The binder covers a surface of an HxlR-family transcriptional regulator from Actinomycetota made up of helical residues, the loops near them and a few strand positions. It mixes charged and polar side chains with small aliphatic and aromatic ones.

Target sequence: MLNRTYDGQVCSIARTLEVLGERWTLLIVRDAMLGLRRFDEFQHSLGVARNVLTDRLKRLVEAGVLERVEYQQRPPRFEYRLTAVGLELCTPVVGLMHWGDRHRSGPDGLPRLTRHRECGGQLHAELVCEQCGETVSGTELELPPGPGLRTDPLPAG

Starting design, a 64-residue minibinder: GLSSDEMFNLSWEFFTELEAAGDPEIKAEIDALDDNYGNMTMAEYDREFMKIYDKLMRRIRARQ

All structures and outcomes here are computed, not measured, and each effect comes from comparing the predicted interfaces of two designs. Every mutant is made from, and compared with, the best design so far, called the template. Substitutions are always in the binder. The first template is the starting design, which the prediction cannot place reliably on the target.

E19D, in the binder's first helix, comes out behind in the prediction. The acidic side chain keeps its charge and becomes one carbon shorter. Neither design has a dependable pose, so contacts cannot explain the difference.

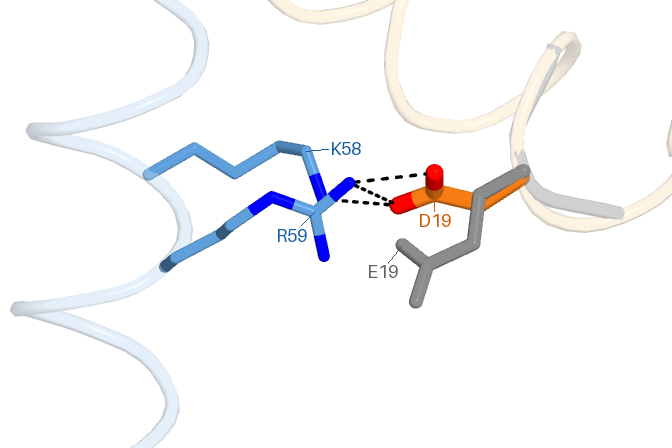
E19D in an overlay near target K58 and R59, with the old side chain gray, the new one orange and target residues blue. The close-ups each come from a single predicted structure, whose polar contacts are dashed; the text follows the consensus of the predictions, so the two can differ.

M7Y+F8Y is about level with the template by the score. Two neighboring hydrophobic residues of helix 1 become tyrosines, but the binder's placement remains uncertain, and neither is kept.

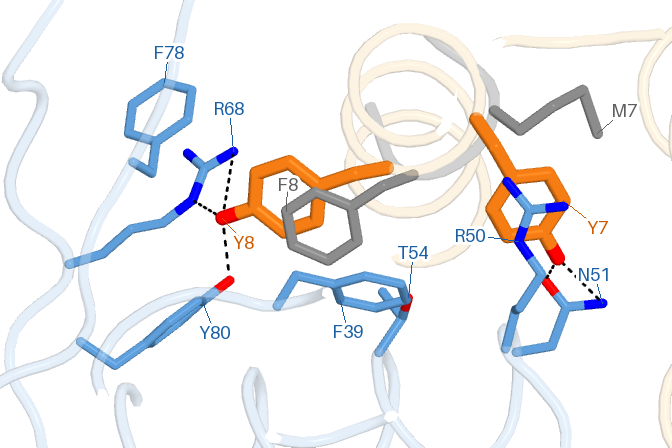
M7Y+F8Y with target F39, R50, N51, T54, R68, F78 and Y80.

F15L gives a predicted gain. The binder now settles into a defined pose, with L15 of helix 1 lying against target N51, T54, D55 and K58. Leucine stays hydrophobic but is smaller than phenylalanine, which may let the helix approach this polar stretch more closely. This mutant becomes the template.

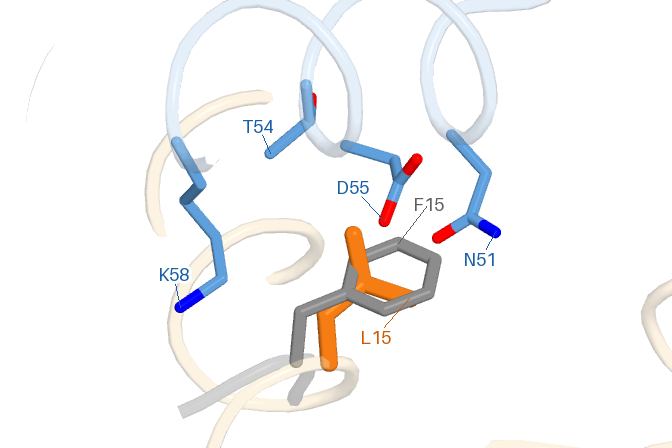
F15L with target N51, T54, D55 and K58.

With D5N+F14N, predicted binding is much weaker. In the template, binder D5 rests against target R77 and forms a salt bridge with it, while binder F14 only grazes target N51. The mutant has no reliable pose. Removing the charge could matter, as could replacing a large hydrophobic residue that may support the binder's fold, and the two effects cannot be separated.

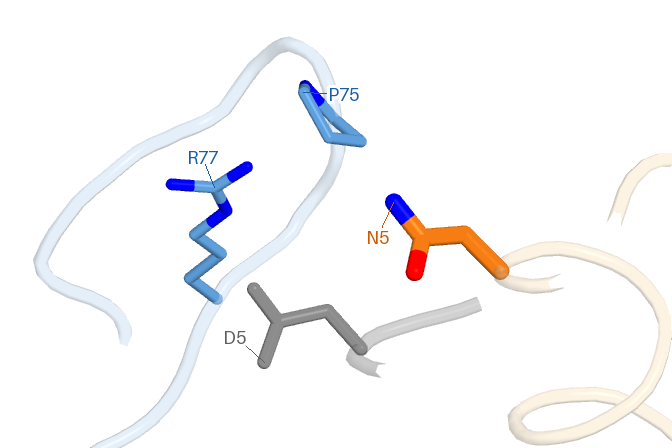
D5N, overlaid on the template's pose, with target P75 and R77.

F14Y is inferior by the score. Adding a single hydroxyl leaves the binder without a dependable placement, which the phenylalanine's marginal contact with target N51 does little to explain. One possibility is that position 14 needs to stay nonpolar for the binder's own packing.

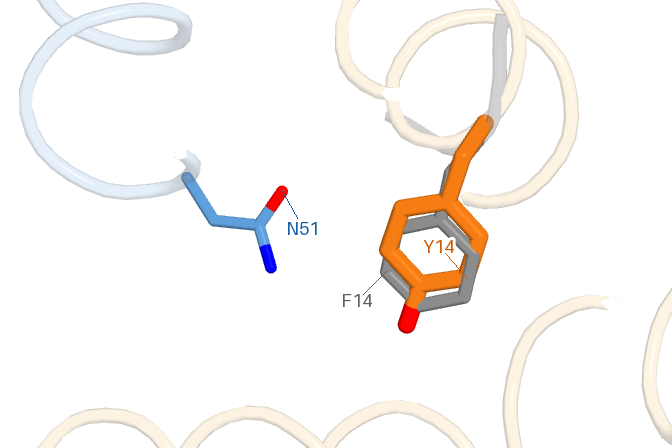
F14Y with target N51.

Y45W brings a predicted loss. Binder Y45, in helix 3, lies against target A49 and hydrogen-bonds to the backbone of target N51, whereas the tryptophan mutant cannot be placed with confidence. The larger ring system has no hydroxyl and probably cannot reproduce that geometry.

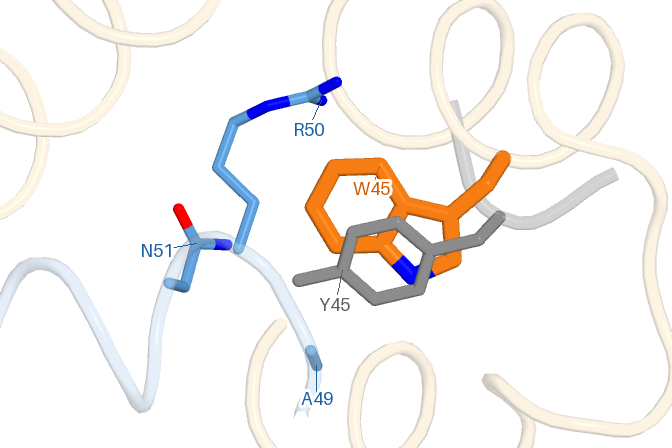
Y45W with target A49, R50 and N51.

L15Y falls far behind in the prediction. The leucine's contacts with target N51, T54, D55 and K58 give way to an uncertain pose. Both phenylalanine and tyrosine leave the binder unplaced, suggesting that an aromatic ring is too bulky here.

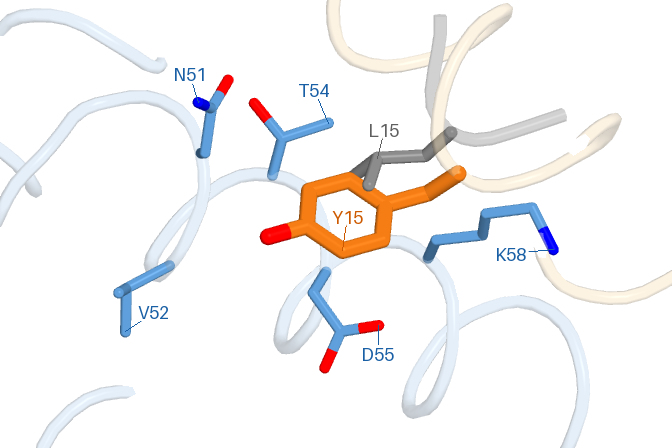
L15Y with target N51, V52, T54, D55 and K58.

S11L+E19S is a large predicted loss. In the template, the small binder S11 fits against target R50 and T54, and binder E19 sits near the like charge of target E62. The mutant has no trustworthy pose, even though serine removes that possible repulsion. Leucine may crowd the space at position 11, but either substitution could be responsible.

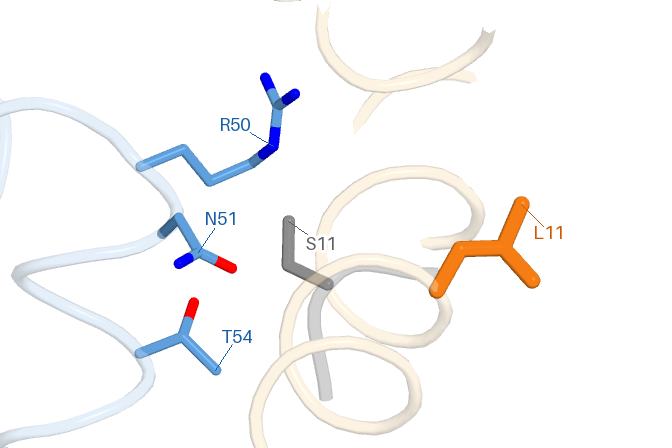
S11L, overlaid on the template's pose, with target R50, N51 and T54.

S4A leaves predicted binding essentially unchanged. The serine, near the start of helix 1, makes no consistent contact with the target, and the alanine only brushes target R50. The position appears peripheral, and the template keeps its serine.

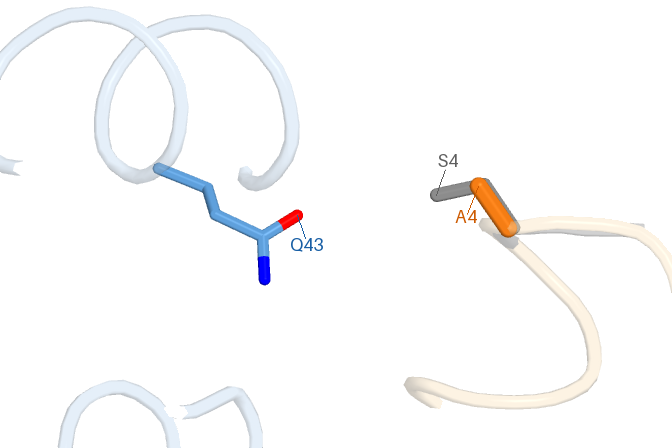
S4A with target Q43.

Y37F is superior by the score. This helix 2 residue lies against target loop residues V48 and A49 both before and after the substitution, so no new contact accounts for the gain. Both partners are nonpolar, and they plausibly suit a plain ring better than one with a hydroxyl to keep hydrated. F37 joins L15 in the template.

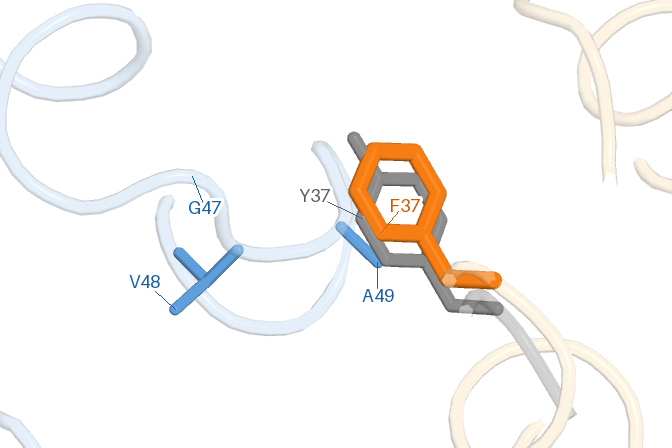
Y37F with target G47, V48 and A49.

For Y45R, predicted binding is far weaker. The tyrosine's packing against target A49 and its hydrogen bond to the N51 backbone are no longer seen, as the pose becomes unreliable. Arginine can donate hydrogen bonds, but it is flexible and would bring positive charge close to target R50. Together with the tryptophan result, this suggests that the site depends on tyrosine's particular shape and hydroxyl.

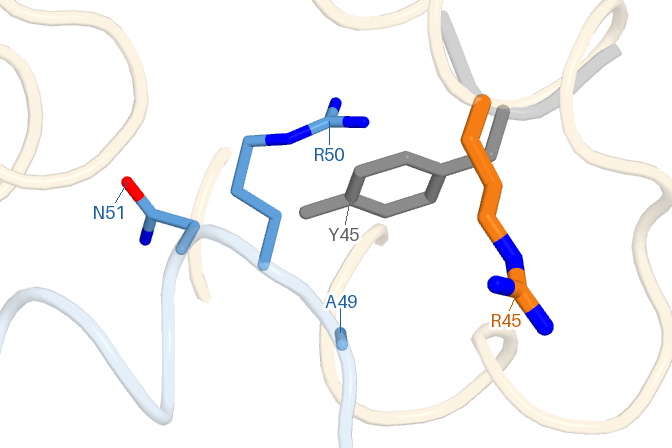
Y45R, overlaid on the template's pose, with target A49, R50 and N51.

M42L+Y45R is also greatly inferior by the score. In the template, binder M42 in helix 3 has only glancing contact with target Q43 and R50, while binder Y45 holds A49 and the N51 backbone. The mutant again lacks a dependable pose. Y45R alone produces a loss of this kind, so all that can be said of leucine is that it does not rescue it.

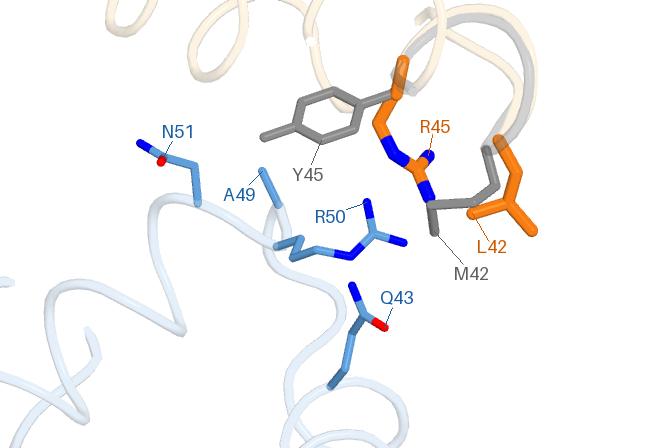
M42L+Y45R, overlaid on the template's pose, with target Q43, A49, R50 and N51.

D5E+F8H comes out far ahead in the prediction. Binder F8 lies against target F39, T54 and Y80. The histidine keeps the packing on F39 and T54 and forms hydrogen bonds to T54 and Y80. Binder E5 still rests on target R77, though without the salt bridge that aspartate makes.

Contacts shift along helix 1 as well. Binder N9 gains a hydrogen bond to target R68 and packs against F78, and binder W12 reaches target V61. Meanwhile, target K58 loses its contact with binder L15 and its hydrogen bond with binder T16. A compact polar ring plausibly suits the two target hydroxyls beside position 8, but neither substitution is tested alone, so the gain belongs to the pair. Both enter the template.

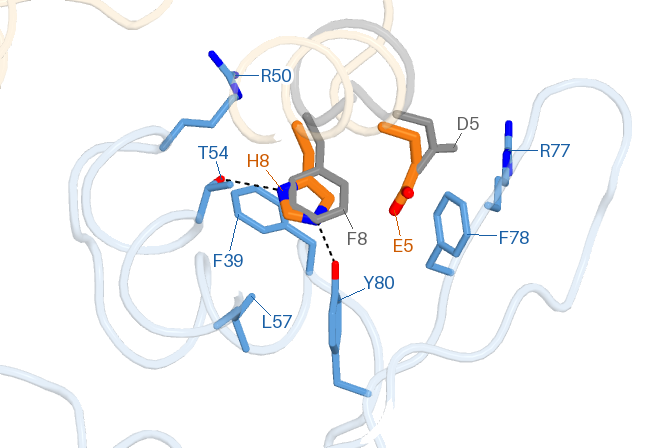
D5E+F8H with target F39, R50, T54, L57, R77, F78 and Y80.

I30E+M42D makes no clear difference by the score. In helix 2, E30 keeps the isoleucine's contact with target N51 and adds a hydrogen bond, while D42 gives up the methionine's faint contacts with target Q43 and R50. Target N51 also picks up a hydrogen bond from binder S11 and packing from binder F49, but loses its contact with binder L15 and its hydrogen bond with binder D34. The exchange of partners seems to balance out, and the template is unchanged.

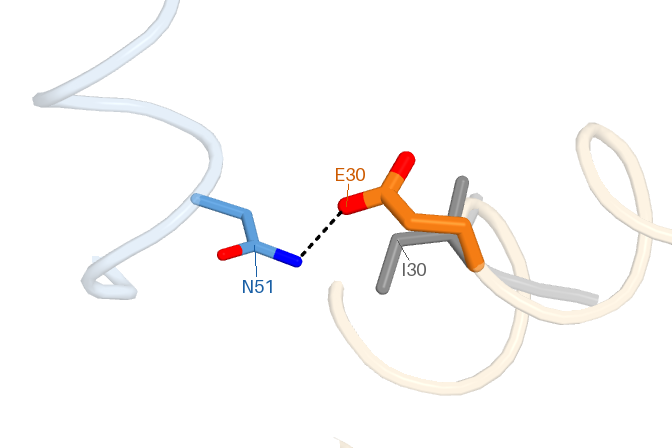
I30E with target N51.

M7Q weakens predicted binding. Binder M7 lies against target R50, and glutamine keeps that contact while adding a hydrogen bond, so the contacts alone do not explain the loss. Methionine may be a better cover for the nonpolar stem of the arginine, and an exposed hydrogen bond often contributes little because water competes for it.

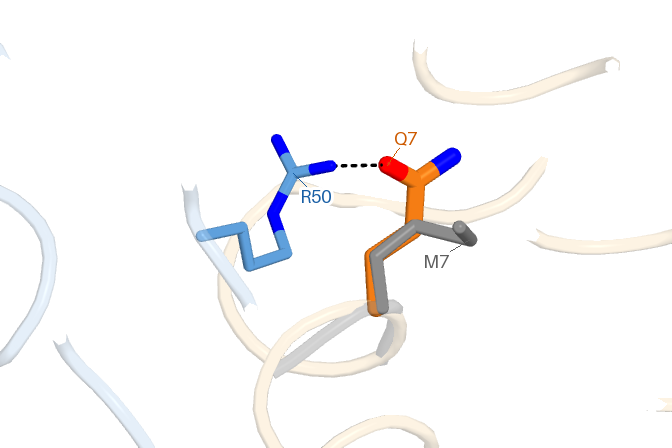
M7Q with target R50.

H8R produces a large predicted loss. Arginine still touches target F39, but it loses the histidine's packing on T54 and the hydrogen bonds to T54 and Y80. Binder N9 loses its packing on target F78 and its hydrogen bond to the P76 backbone, and binder W12 loses target L57. A new salt bridge between binder E5 and target R77 does not compensate. The long, charged side chain probably fits this site poorly and displaces its neighbors.

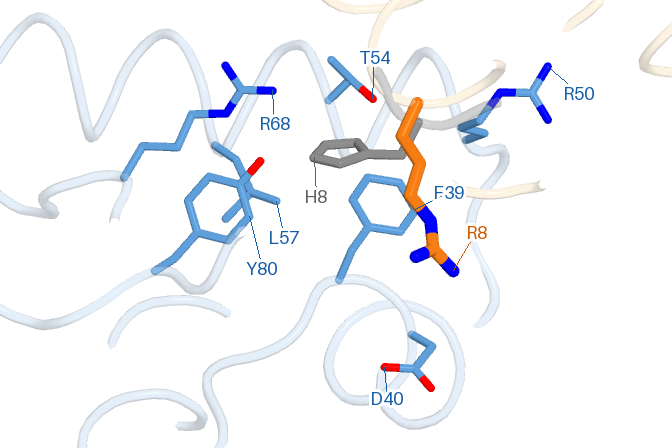
H8R with target F39, D40, R50, T54, L57, R68 and Y80.

The best design overall carries D5E+F8H+F15L+Y37F. It is far superior to the start by the score, and its interface is predicted with confidence.

Final sequence: GLSSEEMHNLSWEFLTELEAAGDPEIKAEIDALDDNFGNMTMAEYDREFMKIYDKLMRRIRARQ

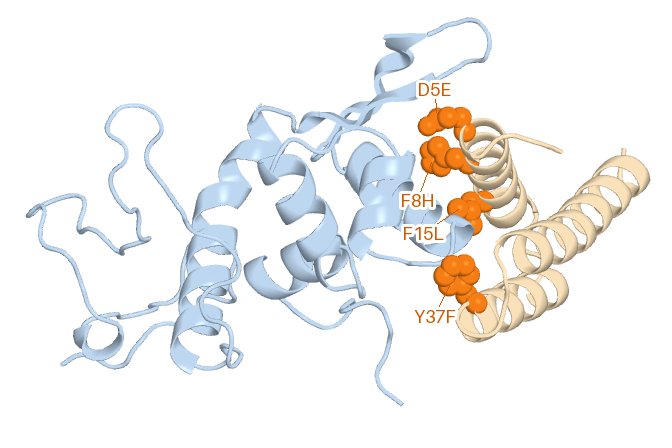
The final complex, with the target pale blue, the binder pale orange and side chains that differ from the start shown as orange spheres.

The predictions favor a binder whose first helix carries most of the interface. They favor histidine at position 8, bonded to target T54 and Y80, alongside E5 against target R77. Leucine suits position 15, methionine suits position 7 beside target R50, and phenylalanine is preferred at the marginal position 14. Binder S11 fits against target R50 and T54, N9 bonds to target R68 and the P76 backbone, and W12 spans target T54, L57, K58, V61, R68 and Y80, though none of these three is varied alone.

On the other helices, the predictions favor a nonpolar ring at position 37 against target V48 and A49, and tyrosine at position 45 reaching the target's N51 backbone. The final model also has a hydrogen bond from binder D34 to target N51, and salt bridges from binder E19 to target K58 and from binder D46 to target R50.

The predictions disfavor aromatic bulk at position 15, arginine at 8 or 45, tryptophan at 45, tyrosine at 14 and glutamine at 7. On this surface, a side chain's fit appears to matter more than an extra hydrogen bond or salt bridge.